A surface crowded with carboxylates, with little exposed hydrocarbon between them, is an awkward thing to bind: a partner has to displace water from charged groups and offer them something as good in return. That was the problem at this site on prolyl endopeptidase from an unclassified Psychrobacter. Structures and outcomes alike were computed, so every statement about binding is a prediction from a modelled interface.

Target sequence: MKFRYARHTNNLDTIIDFYQKIIGLEKLGGFKDHNGYDGVFLGFPDQDWHMEFTYSADKANHHPDRDDLIVFYLDIEEEIKTVIERAKQADILPITSQNPYWNENGIELTDPDGFGVILTVNSLK

Starting minibinder, 90 residues: NNYKEKFSELFKELVEVARSLKKGENIEENVKKLIEILEKMIEVMKPYKKEPKAYRIYRLLNSFKPGVKYKGPDASKILEPYIKKLKELQ

Structure prediction before any mutation:
């Protein structure tokens, strides 16, 4: 099974900067003016998952809930610390999560569209 | 189609540069060398990233290299957790 997370945005450059330069995903490709859409693919090459963000003349109208989360599972705490330091340089500070579980088991950032992004080393198992 | 020998050679170089950085020796030169070694390790792993273990090594290296670039002269402060995890994943 392959997985794509697809979301519309009003600013591709700001989204690319957040997920590539702060979170540390790779830009896998993109397109311009494909049936009125610009797009970008973010993730890691040859993995069974990636993110797609699109832009068009029809604006995104997001109302994310505080519990609408994207969760990245990392291998070591130092990776989280490095992401936080990069985020801080861009004036993005961690926030207190609405769900108390994440305050003890991860760190939450807010992406440019207002969605919560969790970084954790904890296994789901 | 086997990364292990070439990776092991690069990992030995990585550990030696890390020791020099921990001692505060030739910091600017050794930070540049560390980044070059990490770039080579990423390229060694890139053909194998569909394999679960190799993917974890590849992803960790892609976290490690930007971390070193960001820390610059202070790169020695982040070396041990990354090196320990790279050993465990091999």
């Amino acid at each position: 099974m392959k997985f794509r997370y697809a979301r519309h945005t009003n600013n591709l450059d700001t989204i690319i900067d957040f997920y590539q330069k702060i979170i540390g995903l790779e830009k896998l490709g993109g397109f311009k003016d494909h049936n009125g859409y610009d797009g970008v693919f973010l993730g890691f090459p040859d993995q069974d998952w990636h993110m797609e963000f699109t832009y068009s003349a029809d604006k995104a109208n997001h109302h994310p809930d505080r519990d609408d989360l994207i969760v990245f599972y990392l291998d070591i705490e130092e990776e989280i610390k490095t992401v936080i330091e990069r985020a801080k340089q861009a004036d993005i500070l961690p926030i207190t999560s609405q769900n108390p579980y994440w305050n003890e088991n991860g760190i939450e950032l807010t992406d440019p569209d207002g969605f919560g992004v969790i970084l954790t080393v904890n296994s789901l198992k | 189609n086997n990364y292990k020998e070439k990776f092991s050679e690069l990992f030995k170089e990585l550990v030696e540069v890390a020791r020099s950085l921990k001692k505060g020796e030739n910091i600017e030169e050794n930070v540049k060398k560390l980044i070059e070694i990490l770039e080579k390790m990423i390229e060694v792993m890139k053909p194998y990233k569909k394999e679960p273990k190799a993917y974890r090594i590849y992803r960790l290296l892609n976290s490690f290299k930007p971390g070193v670039k960001y820390k610059g002269p202070d790169a020695s402060k982040i070396l041990e957790p990354y090196i320990k995890k790279l050993k465990e994943l091999q």

The starting design, the first baseline, had no reliable pose on the target. The first mutant put proline in place of Tyr70 and arginine in place of Lys71, both in binder helix 3. The pair was a predicted loss for binding. The pose remained uncertain, so contacts offered no explanation.

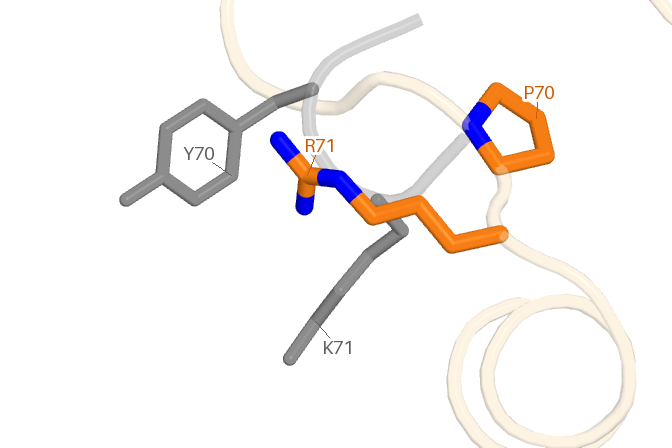
Proline in place of Tyr70 and arginine in place of Lys71, with no target residue near enough to draw; close-ups show old side chains gray, new ones orange and target residues blue. Only one of the repeated predictions is pictured each time, with dashes for its possible hydrogen bonds; the discussion ignores those that don't recur across predictions.

Next came lysines in place of Arg59 and Ser63, in the same helix and likewise without assignable partners. This form was predicted to grip the target less tightly. It found no dependable pose either.

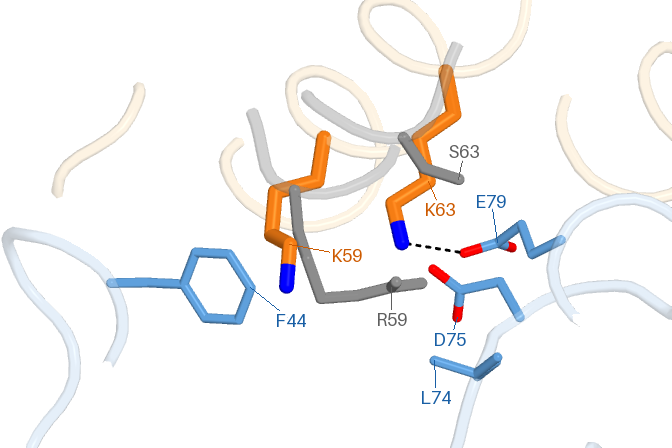
Lysines in place of Arg59 and Ser63, with target Phe44, Leu74, Asp75 and Glu79.

Threonine in place of Ser63 was then paired with glutamate in place of Ile78, in helix 4, still with no known contacts. Swapped into the baseline, they impaired modelled binding. Added negative charge may be unwelcome near an acidic surface, but no trustworthy pose emerged to show it.

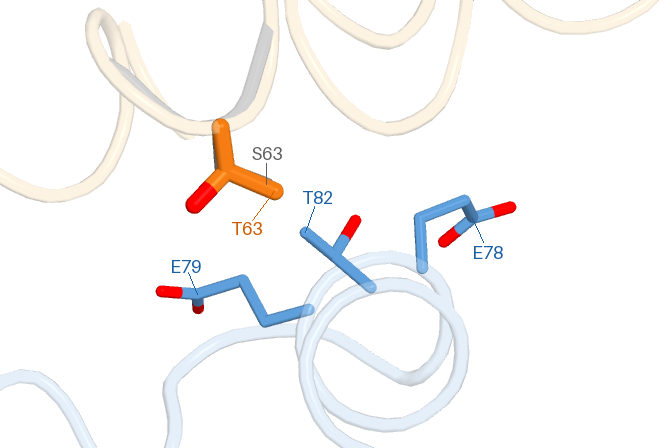
Threonine in place of Ser63, with target Glu78, Glu79 and Thr82.

Another mutant had arginine in place of Tyr55 and phenylalanine in place of Tyr70, replacing two helix 3 residues with no established partners. It gained predicted affinity and became the baseline. A defined pose appeared, with Arg55 against target Phe44 and Gln47, and Phe70 across target Thr82, Glu85, Arg86 and Gln89. Positive charge plausibly suited the site, and a ring can rest on the aliphatic stems of polar side chains, but the two contributions could not be separated.

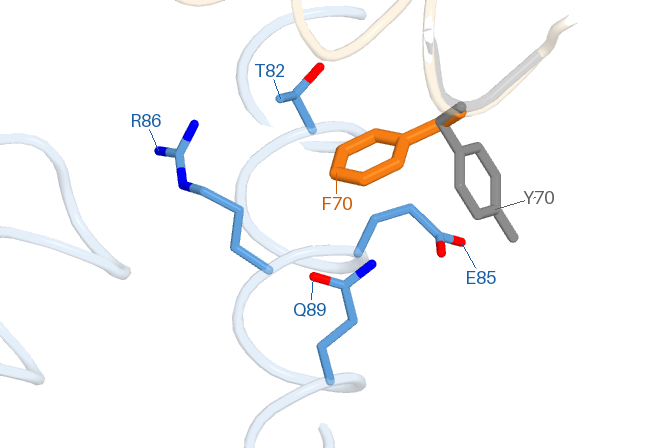
Phenylalanine in place of Tyr70, with target Thr82, Glu85, Arg86 and Gln89.

Binder Lys50, in a loop, now lay against target Pro45 and Asp46, and Lys85, in helix 4, against target Asp75 and Ile76. Tyrosine in place of Lys50 with valine in place of Lys85 sharply reduced predicted binding. The pose became unreliable, perhaps because both positive charges had sat beside aspartates.

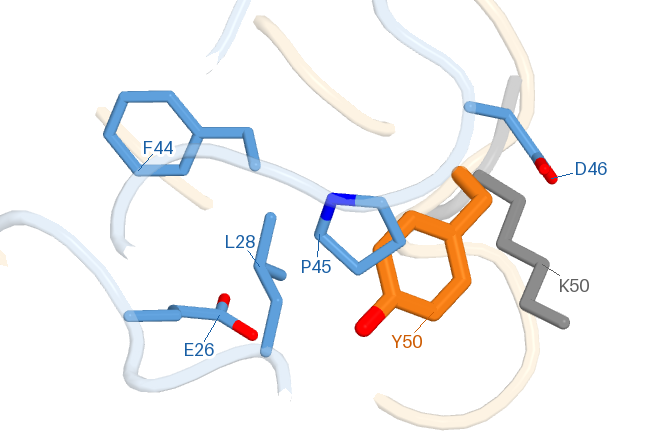
Tyrosine in place of Lys50, with target Glu26, Phe44, Pro45 and Asp46.

Lysine in place of Pro47 changed a helix 2 residue with no consistent target contact. Against the baseline, the modelled hold was much looser. The pose was no longer dependable, which the contacts did not explain.

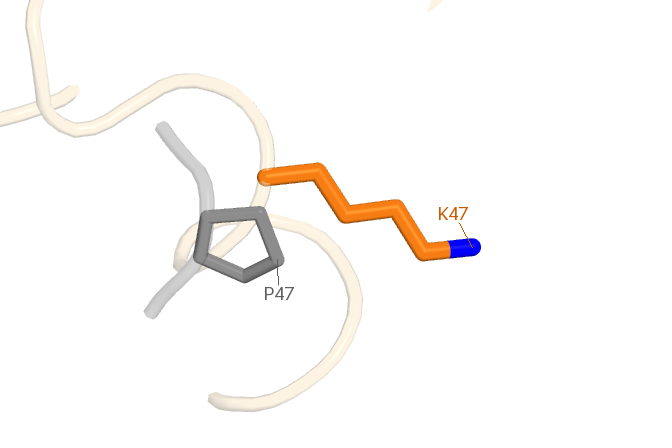
Lysine in place of Pro47, with no target residue near enough to draw.

Binder Arg59 rested on target Phe44 and formed salt bridges with target Asp75 and Glu79. Phenylalanine in place of Arg59 was a large predicted loss for binding. No reliable pose remained; presumably a ring could supply packing but nothing for the carboxylates.

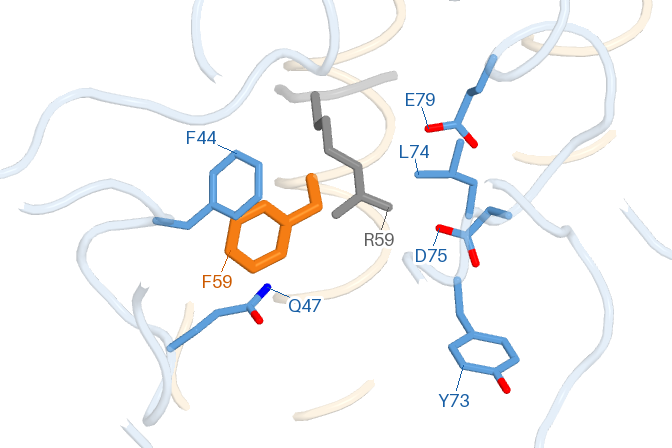
Phenylalanine in place of Arg59, with target Phe44, Asp75 and Glu79.

Glutamine in place of Phe70, the ring lying along the target helix, came with histidine in place of Tyr82. That helix 4 tyrosine touched target Ile76 and Glu78 and hydrogen-bonded to the target's Glu78 backbone and Thr82. This form was expected to grip far less tightly. Its pose was uncertain, and the loss of either large ring could have been responsible.

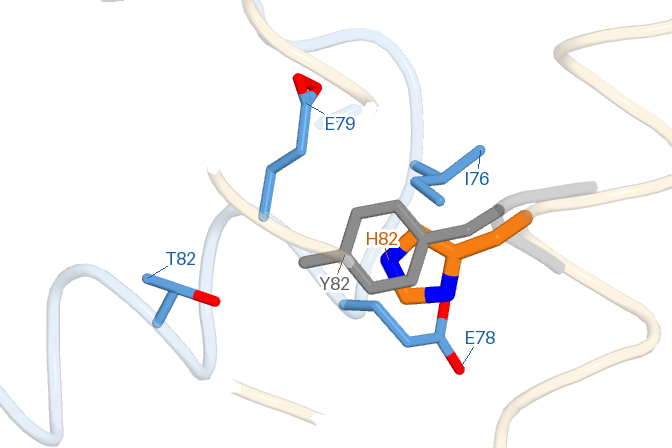
Histidine in place of Tyr82, with target Ile76, Glu78, Glu79 and Thr82.

Arginine in place of Lys6, a helix 1 residue without steady contacts, accompanied aspartate in place of Lys50, the neighbour of target Pro45 and Asp46. Together they severely impaired predicted binding. The pose dissolved, with repulsion from target Asp46 a reasonable suspect, though neither Lys50 substitution was tested alone.

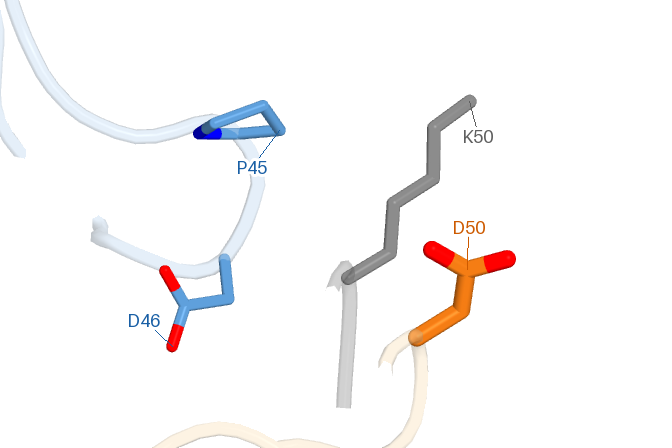
Aspartate in place of Lys50, with target Pro45 and Asp46.

Leucines then went in place of Pro66, which touched target Thr82 from helix 3, and Pro73, a loop residue with no steady partner. The mutant gained a great deal of predicted affinity and became the baseline. Leu66 lay against target Arg86, while Leu73 made no lasting contact. Elsewhere, binder Lys49 moved its salt bridge from target Glu26 to Asp46, Tyr58 hydrogen-bonded to target Glu26, and Arg56 packed against target Asp75. Binder Arg55 and Leu60 lost their packing on target Phe44 and Glu79, respectively. Removing a proline may have regularized helix 3 and reseated the binder, but neither leucine was tested separately.

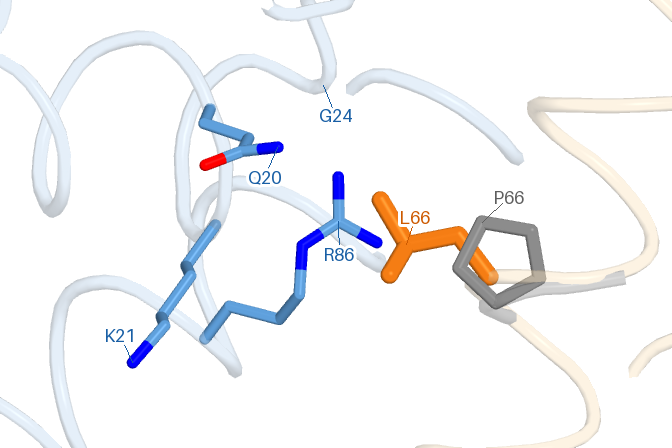
Leucine in place of Pro66, with target Gln20, Lys21, Gly24 and Arg86.

In this baseline, binder Leu60 only grazed target Asp75, Ile76 and Glu79, and Lys85 leaned on target Ile76. Lysine in place of Leu60 with arginine in place of Lys85 greatly reduced modelled binding. No dependable pose survived, suggesting that extra positive charge was not sufficient; the leucine may have been supporting the binder's own fold.

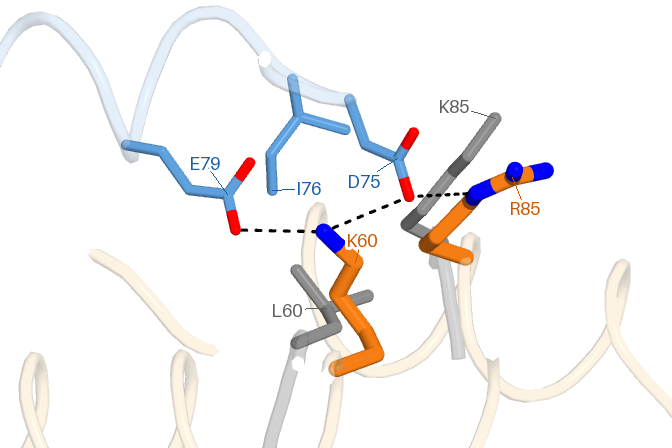
Lysine in place of Leu60 and arginine in place of Lys85, with target Asp75, Ile76 and Glu79.

Leucine in place of Arg59 revisited the residue spanning target Phe44, Asp75 and Glu79. The predicted hold was far looser than the baseline's. As with phenylalanine, the pose became unreliable, again suggesting that hydrophobic packing could not replace the salt bridges.

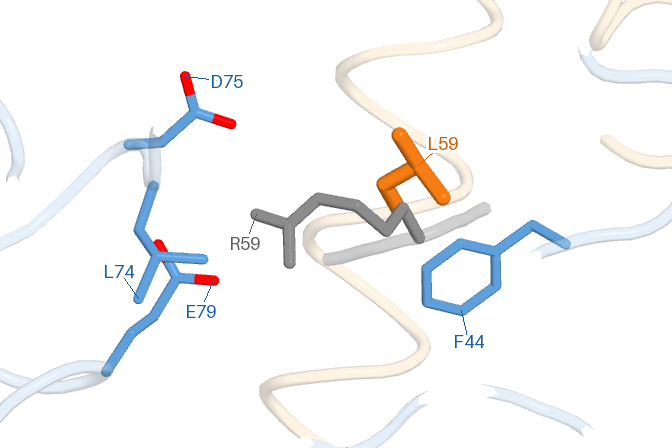
Leucine in place of Arg59, with target Phe44, Asp75 and Glu79.

Binder Arg56, in helix 3, both packed against target Asp75 and formed a salt bridge with it. Lysine in place of Arg56 was a predicted loss for binding. It kept both interactions, so any explanation was subtler, perhaps the guanidinium's better hydrogen-bonding geometry with a carboxylate.

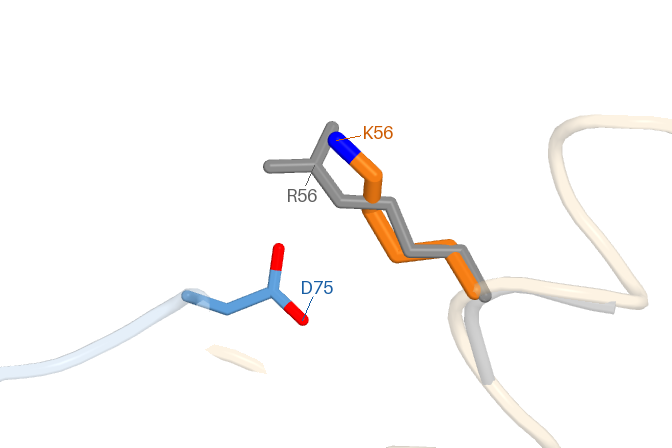
Lysine in place of Arg56, with target Asp75.

Glutamate in place of Leu66 and arginine in place of Phe70 altered the residues touching target Arg86 and, for the ring, target Glu85 and Gln89 too. This form was predicted to grip about as tightly, and the baseline was kept. Glu66 touched target Thr82 and formed a salt bridge with target Arg86, while Arg70 lay on target Glu85. The pose shifted: binder Lys49 returned to target Glu26, and the Tyr58 hydrogen bond and Arg56 packing were lost. The new charge pair may have offset those losses.

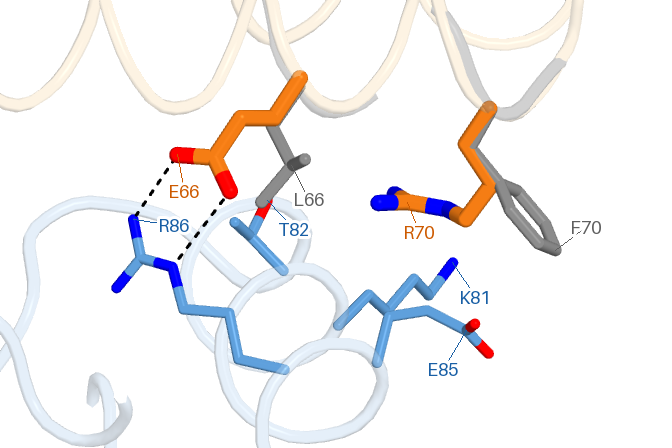
Glutamate in place of Leu66 and arginine in place of Phe70, with target Thr82, Glu85 and Arg86.

Methionine in place of Arg56, the partner of target Asp75, impaired modelled binding when swapped into the baseline. It merely brushed the aspartate and made no salt bridge. Taken with the lysine result, this suggested that neither length nor charge alone reproduced arginine.

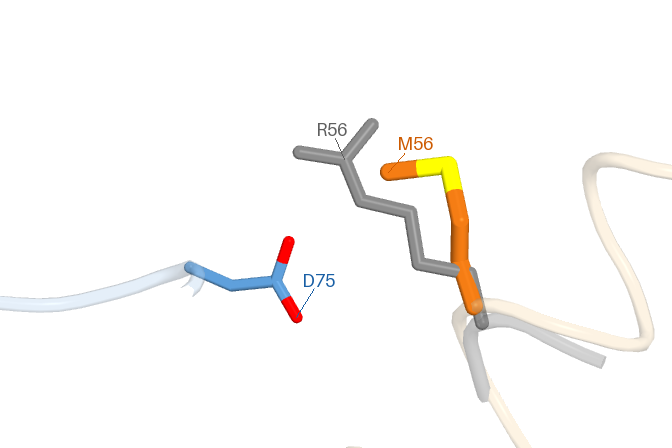
Methionine in place of Arg56, with target Asp75.

Lysine in place of Phe70 removed the ring from target Glu85, Arg86 and Gln89. The mutant lost predicted affinity. Lys70 formed a salt bridge with target Glu85 but sat near the like charge of a Lys88, and the pose shifted, costing the binder's Lys49 salt bridge, Tyr58 hydrogen bond and Arg56 packing. The new ion pair apparently did not repay these losses.

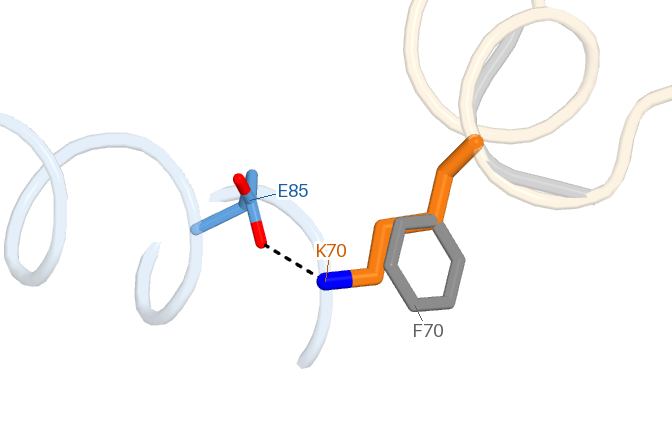
Lysine in place of Phe70, with target Glu85.

Lysine in place of Pro47, still without a steady target partner, was tried again on the baseline carrying Leu66 and Leu73. In this binder it boosted predicted binding, and it was carried forward. Lys47 made no consistent contact either, so the interface did not explain the reversal. The same substitution had fared oppositely in two closely related backgrounds.

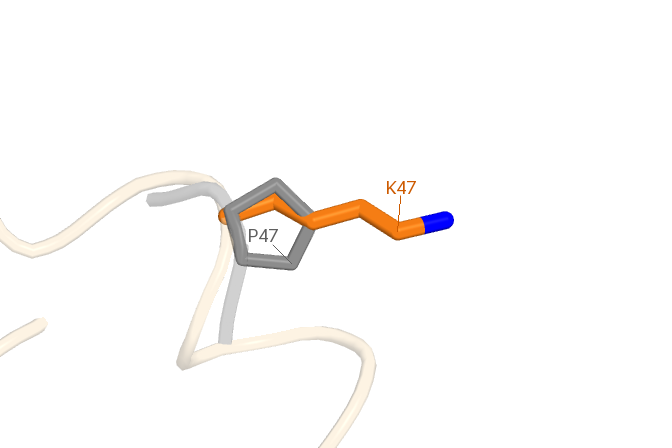
Lysine in place of Pro47, with no target residue near enough to draw.

Binder Ile78 lay against target Glu78. With lysine in place of Ile78, the modelled hold was much looser than the baseline's. The lysine still touched that glutamate but formed no salt bridge, and new contacts from binder Arg55 and Leu60 did not rescue it. Contacts left the drop largely unexplained, though a hydrophobic side chain may fit better here.

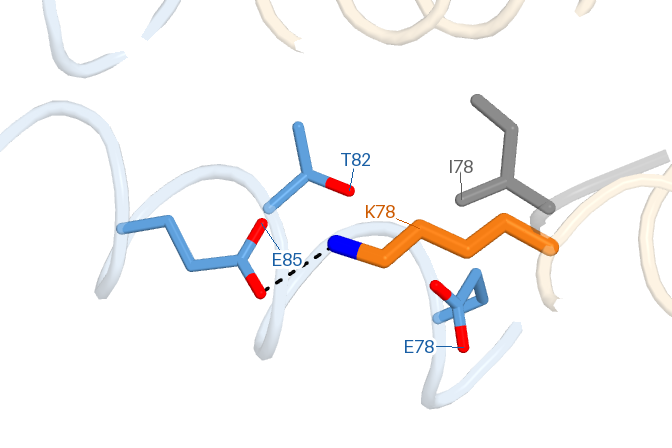
Lysine in place of Ile78, with target Glu78, Thr82 and Glu85.

Phenylalanine in place of Tyr82 removed just the hydroxyl from a ring lying on target Ile76, Glu78 and Glu79. It was a large predicted loss for binding, and left no reliable pose. The hydroxyl may have suited these polar surroundings, although the tyrosine's earlier hydrogen bonds were not evident in this baseline.

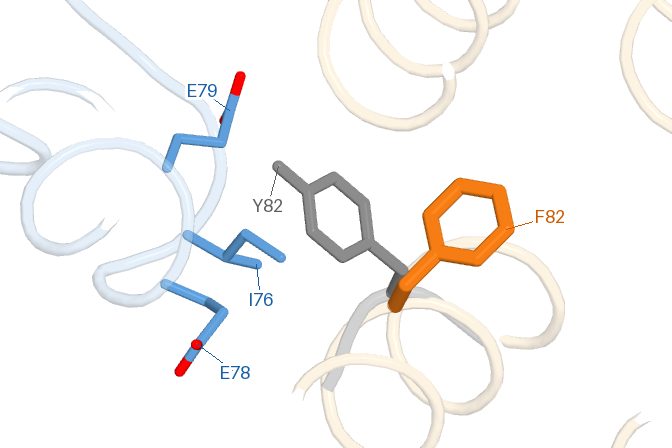
Phenylalanine in place of Tyr82, with target Ile76, Glu78 and Glu79.

The best design overall therefore carried Lys47, Arg55, Leu66, Phe70 and Leu73. It had a confidently modelled interface and far better predicted binding than the start.

Final sequence: NNYKEKFSELFKELVEVARSLKKGENIEENVKKLIEILEKMIEVMKKYKKEPKARRIYRLLNSFKLGVKFKGLDASKILEPYIKKLKELQ

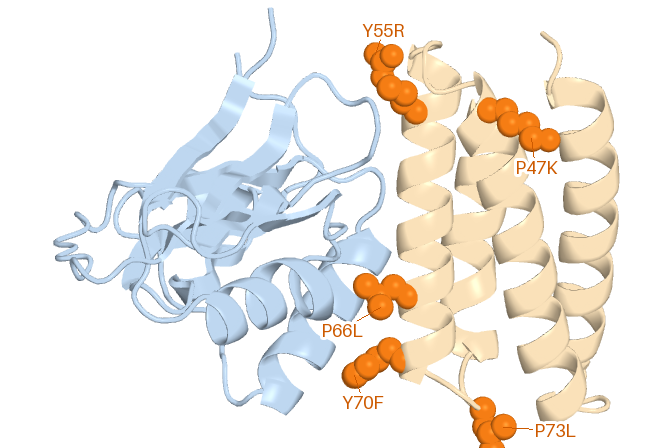
The final complex, with the target pale blue, the binder pale orange and side chains that differ from the start as orange spheres.

For this target, the predictions favored well-placed positive charges flanked by hydrophobic packing, mostly from binder helices 3 and 4. The best-supported choices were arginine at 59, reaching target Phe44, Asp75 and Glu79; arginine at 56, on target Asp75; tyrosine at 82, over target Ile76, Glu78 and Glu79; and isoleucine at 78, beside target Glu78. Leu66 and Phe70 covered the target helix around Arg86, although glutamate and arginine together did about as well. Not tested individually, but also part of the interface, were binder Lys49 on target Asp46, Tyr58 on target Glu26, Ser63 on target Glu79, Lys71 on target Glu85, Pro81 on target Glu78 and Lys85 on target Asp75 and Ile76. The predictions argued against hydrophobic replacements for Arg56 or Arg59, against removing the hydroxyl of Tyr82, and against adding lysine simply because a carboxylate was nearby, as at binder positions 70 and 78.